# Mutating a minibinder against the toxin RelE

The surface this binder covers on RelE, a bacterial addiction module toxin, is made of a strand near the N-terminus, the two helices that follow it, and a few residues from much later in the chain. Nonpolar side chains sit there among polar and charged ones.

Target sequence: MNYSILSTEKFDKLLKRLARKHPSIKSDLTALLTSLQTDPTQGASLGRNCYKVRLAIKSKAKGKSGGARVITHLHISETTVILLTIYDKAEKEDLTPNELEELLAALAL

The binder is a helical miniprotein of 87 residues.

Starting design: DLENQFISFFAILQDDGDQEEKIKRNFRRFFEEMAEEYERTGDEERIEEKFKRYIRENSSQDLDEDVLARQFLKAIKHEIRRRRERQ

Backbone model:
């Protein structure tokens, strides 16, 4: 079963910012989205049908680990993966529980 | 808004610099054309085929076009339902 991919306004804004810093990130993200369509539960579970997925950034210098993280929400009844937020691991260590609740509360579902 | 979310994300993925608003306008026009056609015909397969053709002609992304076409059709159906409820 192939899942649909949707994003949020927050995700789109953050993606545009990261794309200015990391020229490969849109291509890197597209490869991840293809994988998410057939494997929507990948990554580390955060509860609430949310997952933290690693995104390697090819244009990042060798030796700079971490890449980016994509936070997803799996909407099973709509067969949809929602891209909640994205961040560079170098700029942000982790998502807090409060931040996750805010992202979920902002969904217009 | 499903239409705006789909259009915006598509445009961001396709944009290689300064073209996001042009890509949005072109895709929004295509969306409206397909919504009118679907409302008239109800032909889901035809809409999906036209969308896949649009992607091949206007895009270089590697996403699964069958899934994108299903998302597109879902957005079309949602918009037509919204319009009918607002009459």
């Amino acid at each position: 079963m192939n899942y649909s991919i949707l994003s949020t306004e927050k995700f789109d804004k953050l993606l545009k910012r990261l794309a200015r810093k990391h020229p490969s990130i849109k291509s890197d993200l597209t490869a991840l989205l293809t994988s998410l369509q057939t494997d929507p539960t990948q990554g580390a579970s955060l509860g609430r049908n949310c997952y933290k997925v690693r995104l390697a950034i090819k244009s990042k210098a060798k030796g700079k680990s971490g890449g980016a993280r994509v936070i997803t929400h799996l909407h099973i009844s709509e067969t949809t993966v929602i891209l909640l937020t994205i961040y560079d691991k170098a700029e942000k260590e982790d998502l807090t529980p409060n931040e996750l609740e805010e992202l979920l509360a902002a969904l217009a579902l | 808004d499903l239409e705006n979310q789909f259009i915006s994300f598509f445009a961001i993925l396709q944009d290689d610099g300064d073209q996001e608003e042009k890509i949005k306008r072109n895709f929004r026009r295509f969306f409206e054309e397909m919504a009118e056609e679907y409302e008239r015909t109800g032909d889901e397969e035809r809409i999906e085929e036209k969308f896949k053709r649009y992607i091949r002609e206007n895009s270089s992304q590697d996403l699964d076009e069958d899934v994108l076409a299903r998302q597109f059709l879902k957005a079309i159906k949602h918009e037509i339902r919204r319009r009918r409820e607002r009459q």

All structures and binding outcomes here come from computation, and none from experiment. In each trial, a script mutates the best design so far, called the incumbent, and the variant is compared with it.

## Trial 1: F9→V/L13→M/L63→S/K74→Y

On the binder's first helix, F9 nestles against target S7, F11, L29, L33 and L83, while L13 only grazes the target. Binder loop residue L63 rests on target T30 and L33, and K74, on the fourth helix, forms a salt bridge with target E78.

The variant shows poorer predicted binding, and no reliable pose emerges. Shrinking F9 and L63 plausibly removes nonpolar packing, though any of the four mutations could contribute.

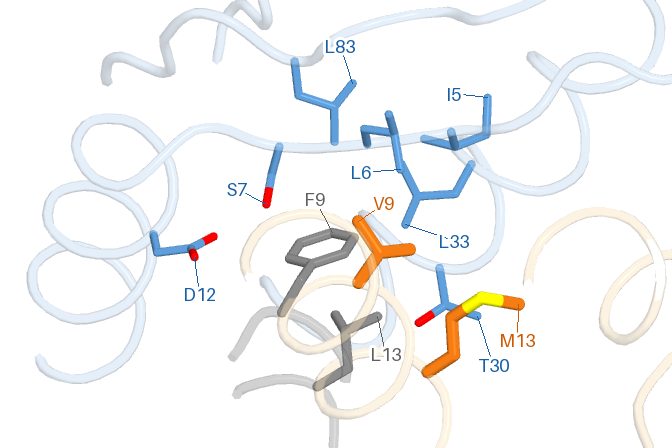
F9→V and L13→M near target S7, T30, L33 and L83, with old side chains gray, new ones orange and target residues blue. In every panel, a dashed line is a polar contact in that particular model; the text goes by what most predictions agree on, which may be fewer bonds.

## Trial 2: E20→D/D64→E

Binder E20, on the second helix, pairs with target K16, and loop residue D64 brushes target N2 and Q37.

Here's the deal with this variant: it is predicted to bind worse, with an uncertain placement. Both mutations keep their charge and alter length by a single carbon, so the contacts offer no clear explanation.

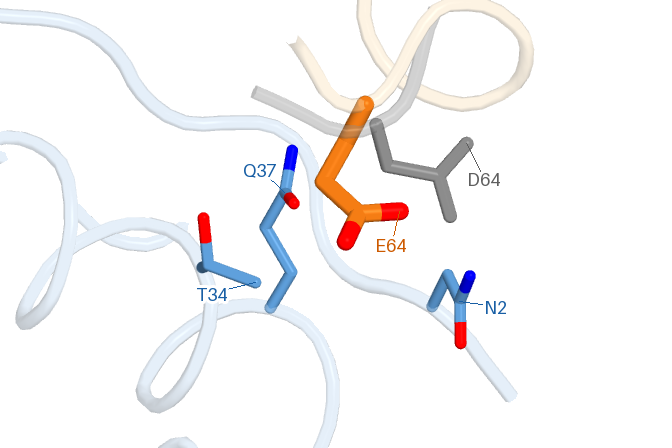
D64→E, laid onto the incumbent's pose, with target N2, T34 and Q37.

## Trial 3: I12→R/L63→F

Binder I12, on the first helix, lies against target D12, L15 and K16 and makes a backbone hydrogen bond to target K26. Binder L63 covers target T30 and L33.

With I12→R/L63→F, the design is predicted to rank below the incumbent. It has no dependable pose, perhaps because a long, positive arginine fits badly beside the target's lysines.

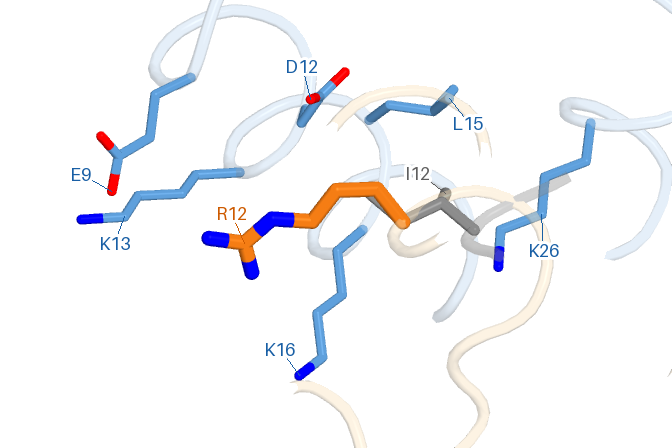
I12→R with target D12, L15, K16 and K26.

## Trial 4: L2→H

Binder L2, at the start of the first helix, touches L6 on the target's strand.

With L2→H in place, computed binding stays about level, and the mutation is not kept. Histidine also touches target L6, so its ring can apparently stand in for leucine.

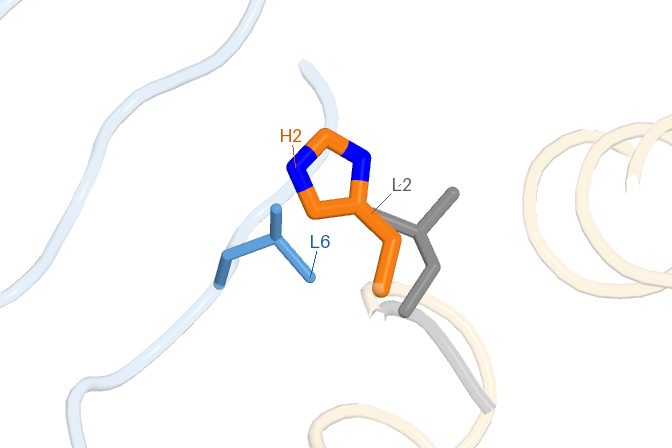
L2→H beside target L6.

## Trial 5: E20→L/L63→F

Binder E20 supplies the salt bridge to target K16, and binder L63 sits on target T30 and L33.

As far as predicted binding goes, the pair is roughly neutral, so the starting design stays. L20 has no steady target contact, and F63 meets target T30. Binder D15 now pairs with target K16, and binder F6 and L13 reach target L6 and T30 respectively, while binder K74 loses its hydrogen bond to the backbone of target E78. Gains may offset losses. Tolerance of F63 here also points toward arginine as the trouble in trial 3.

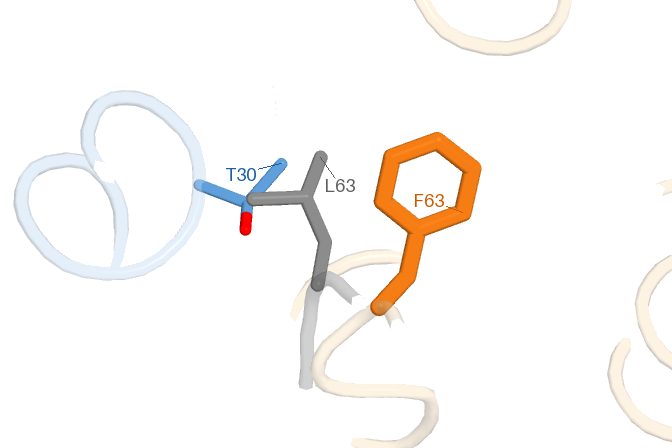
L63→F beside target T30, with the old binder laid onto the new pose.

## Trial 6: Q5→R/D64→V

Both old residues make only glancing contact: binder Q5 with target L6 and S7, and binder D64 with target N2 and Q37.

The Q5→R/D64→V variant shows better predicted binding and becomes the incumbent. R5 lies along target T8 and E9, hydrogen bonds to the T8 backbone and forms a salt bridge with target D12. V64 settles on target T30. Binder V67 and R70 gain packing, while binder L63 leaves target T30 and binder Q71 loses a hydrogen bond to target I5. Fuller contact at either mutated position could explain the gain.

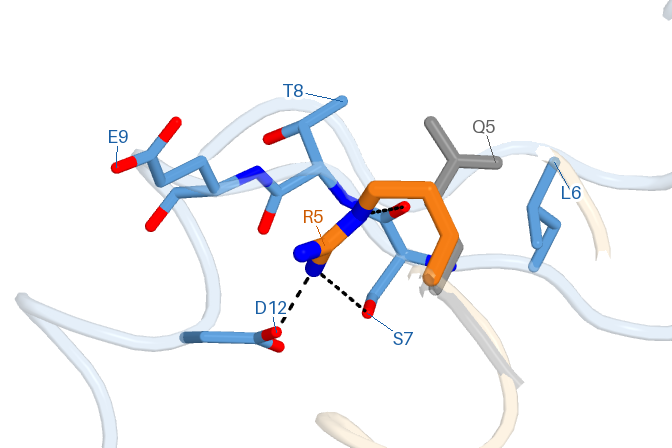
Q5→R with target T8, E9 and D12.

## Trial 7: L2→F/F9→D/I12→T/K74→P

Binder L2 touches target L6, F9 sits against target F11, L33 and L83, and I12 lies by target L15. Binder K74 now hydrogen bonds to target S4, T79, T80 and the E78 backbone.

The story here is that the variant is predicted to bind far worse, with no trustworthy pose. Aspartate would bring charge into a nonpolar patch and proline tends to break helices, but their effects cannot be separated from the rest.

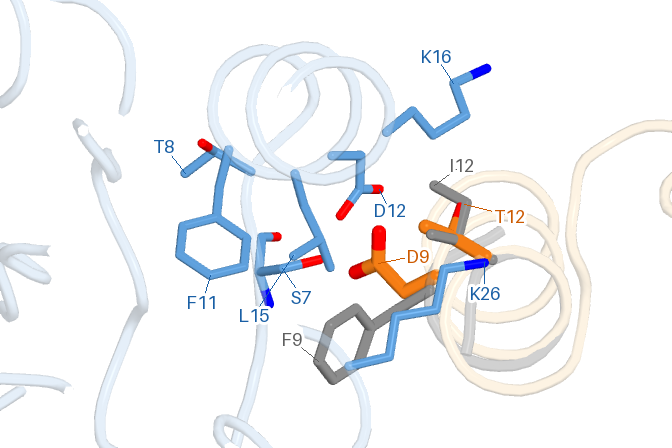
F9→D and I12→T, laid onto the incumbent's pose, with target F11, D12, L15 and K16.

## Trial 8: I12→V/R70→V/K74→N/R81→E

Binder I12 contacts target D12, L15, K16 and K26. On the binder's fourth helix, R70 leans on target N2, K74 bonds to target S4 and the stretch from E78 to T80, and R81 has no stable target contact.

With these mutations, the design is expected to rank far above the incumbent, and all four carry forward. V12 keeps isoleucine's contacts, V70 meets target N2 and Q37, N74 only skims the target, and E81 stays clear. Binder L13 gains packing against target K26 and T30, and binder D62 gains a backbone hydrogen bond to target S27, although binder V67 leaves target I5. Smaller side chains may let the binder seat more snugly, but no single mutation can claim the credit.

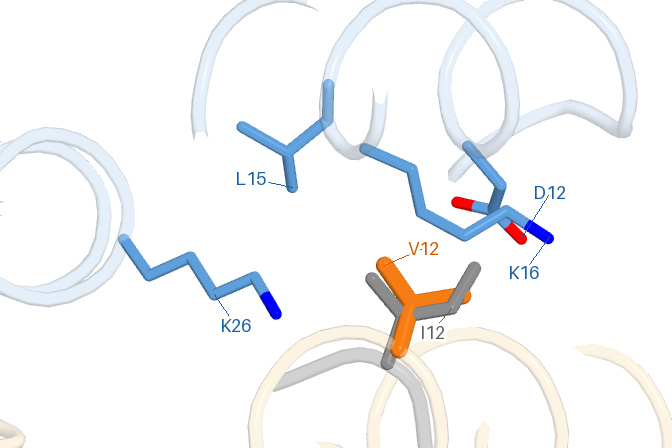
I12→V with target D12, L15, K16 and K26.

## Trial 9: V12→H/L13→E

Binder V12 rests against target D12, L15 and K16, and its neighbor L13 against target K26 and T30.

With V12→H/L13→E in place, modelled binding falls sharply, and the binder cannot be placed with confidence. These positions probably suit nonpolar side chains, which can pack against the carbon portions of even lysine and threonine.

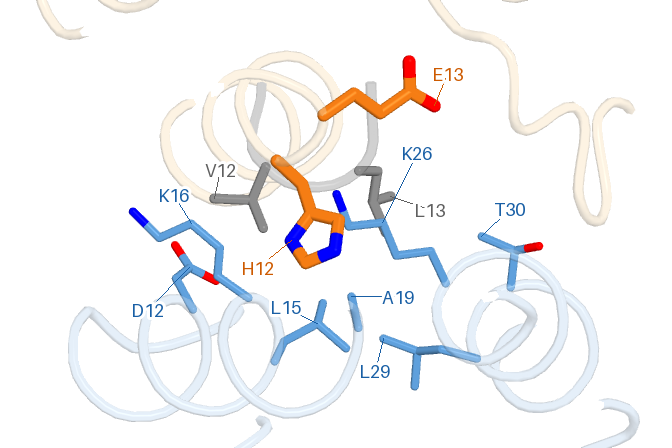
V12→H and L13→E, laid onto the incumbent's pose, with target L15, K16, K26 and T30.

## Trial 10: V64→D

Binder V64 lies against target T30 and A31, with a backbone hydrogen bond to T30. This mutation restores the starting residue.

For predicted binding, V64→D is detrimental. Aspartate keeps the T30 contacts and adds a hydrogen bond to target T34, but it leaves A31, and binder L63 loses its packing on target T30. Nonpolar packing seems worth more here than the added bond, perhaps because stripping water from a carboxylate is costly.

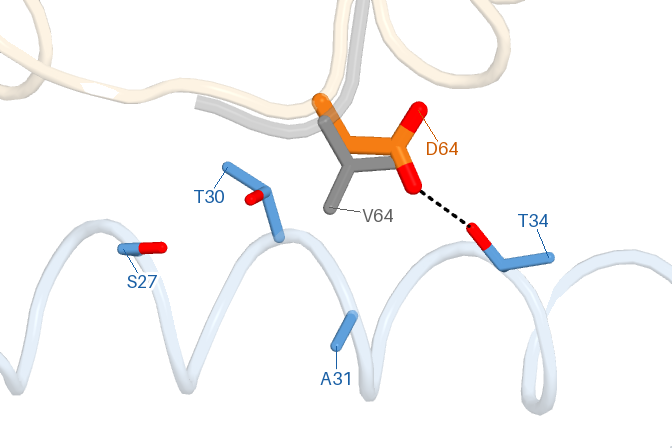
V64→D with target T30, A31 and T34.

## Trial 11: F9→H/L13→D/V64→L/L68→Y

Binder F9 occupies the nonpolar patch around target F11, while binder L13, V64 and L68 all touch target T30.

This variant shows much poorer predicted binding and adopts a different pose. H9 hardly reaches target S7 and D12, and D13 sits near the like charge of target E9. L64 moves to target L15 and L29, and Y68 hydrogen bonds to target S7. Making the first helix more polar may undo the original seating.

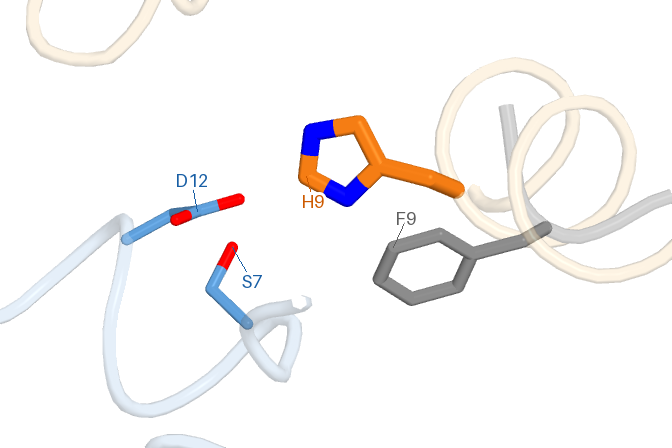
F9→H with target S7 and D12, the old binder laid onto the new pose.

## Trial 12: V12→F/L13→I/D15→S/E20→L

Binder V12 sits by target L15, L13 by target K26 and T30. Binder D15 makes a backbone hydrogen bond to target K26, and E20 pairs with target K16.

Here's how it turns out: the variant is predicted to bind much worse, without a convincing pose. Phenylalanine may be too bulky at position 12. Removing both acids also rules out the substitute salt bridge seen in trial 5.

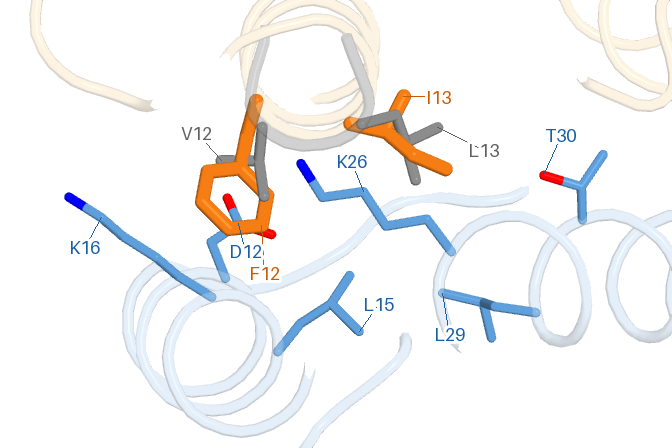
V12→F and L13→I with target L15, K16, K26 and T30.

## Trial 13: R5→L/F9→V/V64→T/N74→H

In the incumbent, R5 touches target L6 and bonds to the target S7 backbone, and F9 fills the nonpolar patch. Binder V64 covers target T30 and A31, while N74 grazes target N2, Y3 and S4.

With these mutations, the design is predicted to rank far below the incumbent, and its pose is unresolved. F9→V is a suspect, as in trial 1, but again it comes with other changes.

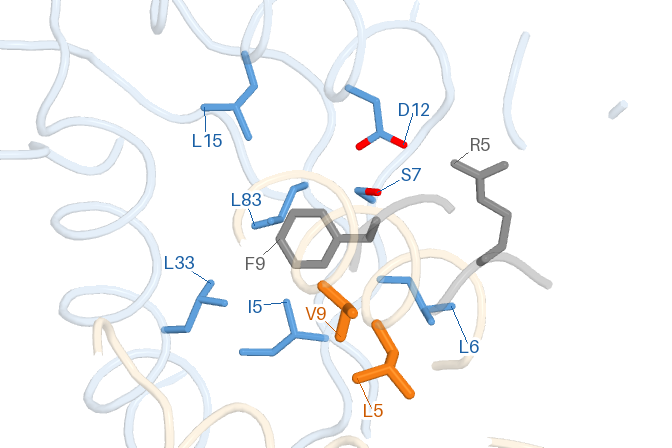
F9→V and R5→L, laid onto the incumbent's pose, with target L6, S7, L33 and L83.

## Trial 14: F9→I/D15→E

Binder F9 contacts target S7, F11, L29, L33 and L83, and binder D15 has its backbone bond to target K26.

With F9→I/D15→E in place, computed binding drops steeply, leaving no reliable pose. Glutamate keeps the charge and could keep a backbone bond, so the lost aromatic ring is the likelier cause. Being nonpolar may not be enough at position 9.

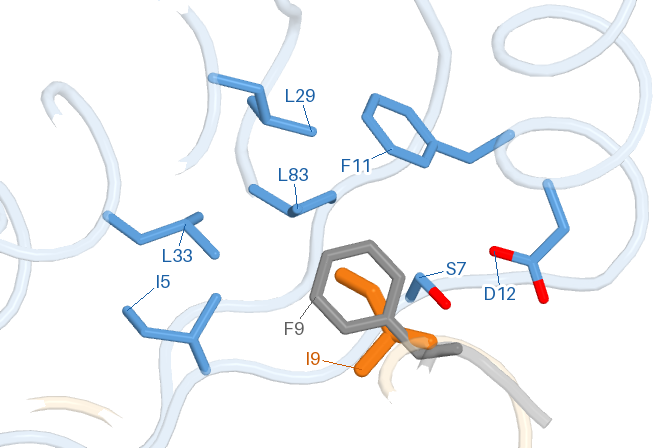
F9→I with target F11, L29, L33 and L83.

## Trial 15: Q71→K

Binder Q71, on the fourth helix, hydrogen bonds to the backbone of target Y3 and I5 and to target Q37, while resting against target S4 and I5.

As far as modelled binding goes, Q71→K is highly detrimental, and the pose becomes uncertain. Glutamine's amide both donates and accepts hydrogen bonds, which suits a strand's backbone. Lysine's side chain only donates, so it probably cannot sustain this network.

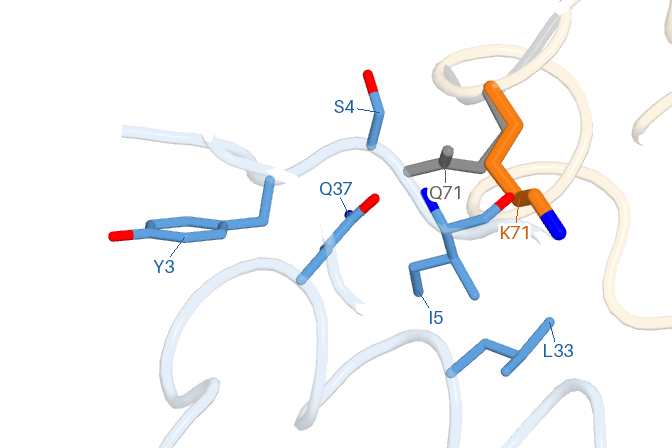
Q71→K, laid onto the incumbent's pose, with target Y3, S4, I5 and Q37.

## Trial 16: L2→H

Binder L2 still touches target L6, and the mutation from trial 4 now meets a different incumbent.

The L2→H variant shows better predicted binding and is kept. Histidine contacts target L6 just as leucine does, so the contacts do not explain the gain. A mutation's effect can apparently depend on the rest of the design.

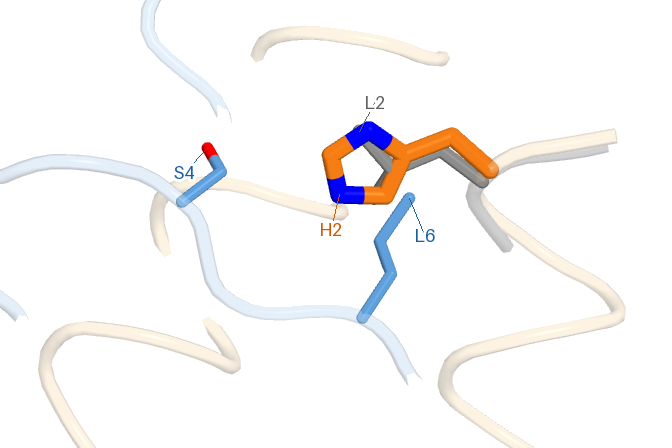
L2→H with target S4 and L6.

## The resulting design

The best design carries L2→H/Q5→R/I12→V/D64→V/R70→V/K74→N/R81→E. It is predicted to bind far better than the start, with a confidently modelled interface.

Final design: DHENRFISFFAVLQDDGDQEEKIKRNFRRFFEEMAEEYERTGDEERIEEKFKRYIRENSSQDLVEDVLAVQFLNAIKHEIERRRERQ

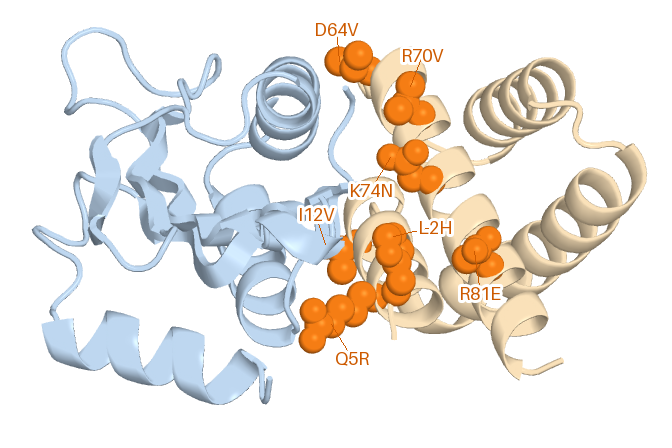
The final complex, with the target pale blue, the binder pale orange and side chains that differ from the start as orange spheres.

## What RelE wants from a binder

On the binder's first helix, the predictions favor phenylalanine at 9, facing target F11, L29, L33 and L83. Beside it they favor compact valine at 12 and leucine at 13, with histidine at 2 against target L6. In the loop, valine at 64 is preferred to aspartate against target T30 and A31.

On the fourth helix, they favor glutamine at 71 to bond with the target's strand, with valines at 67 and 70 near target Q37. An acid within reach of target K16, from binder position 20 or 15, also looks useful.

The clearest things to avoid are lysine at 71 and aspartate at 64, each tested alone. Replacing binder F9, putting bulky or polar residues at 12, or putting acids at 13 also goes with poorer predicted binding, though that evidence comes only from combined mutations.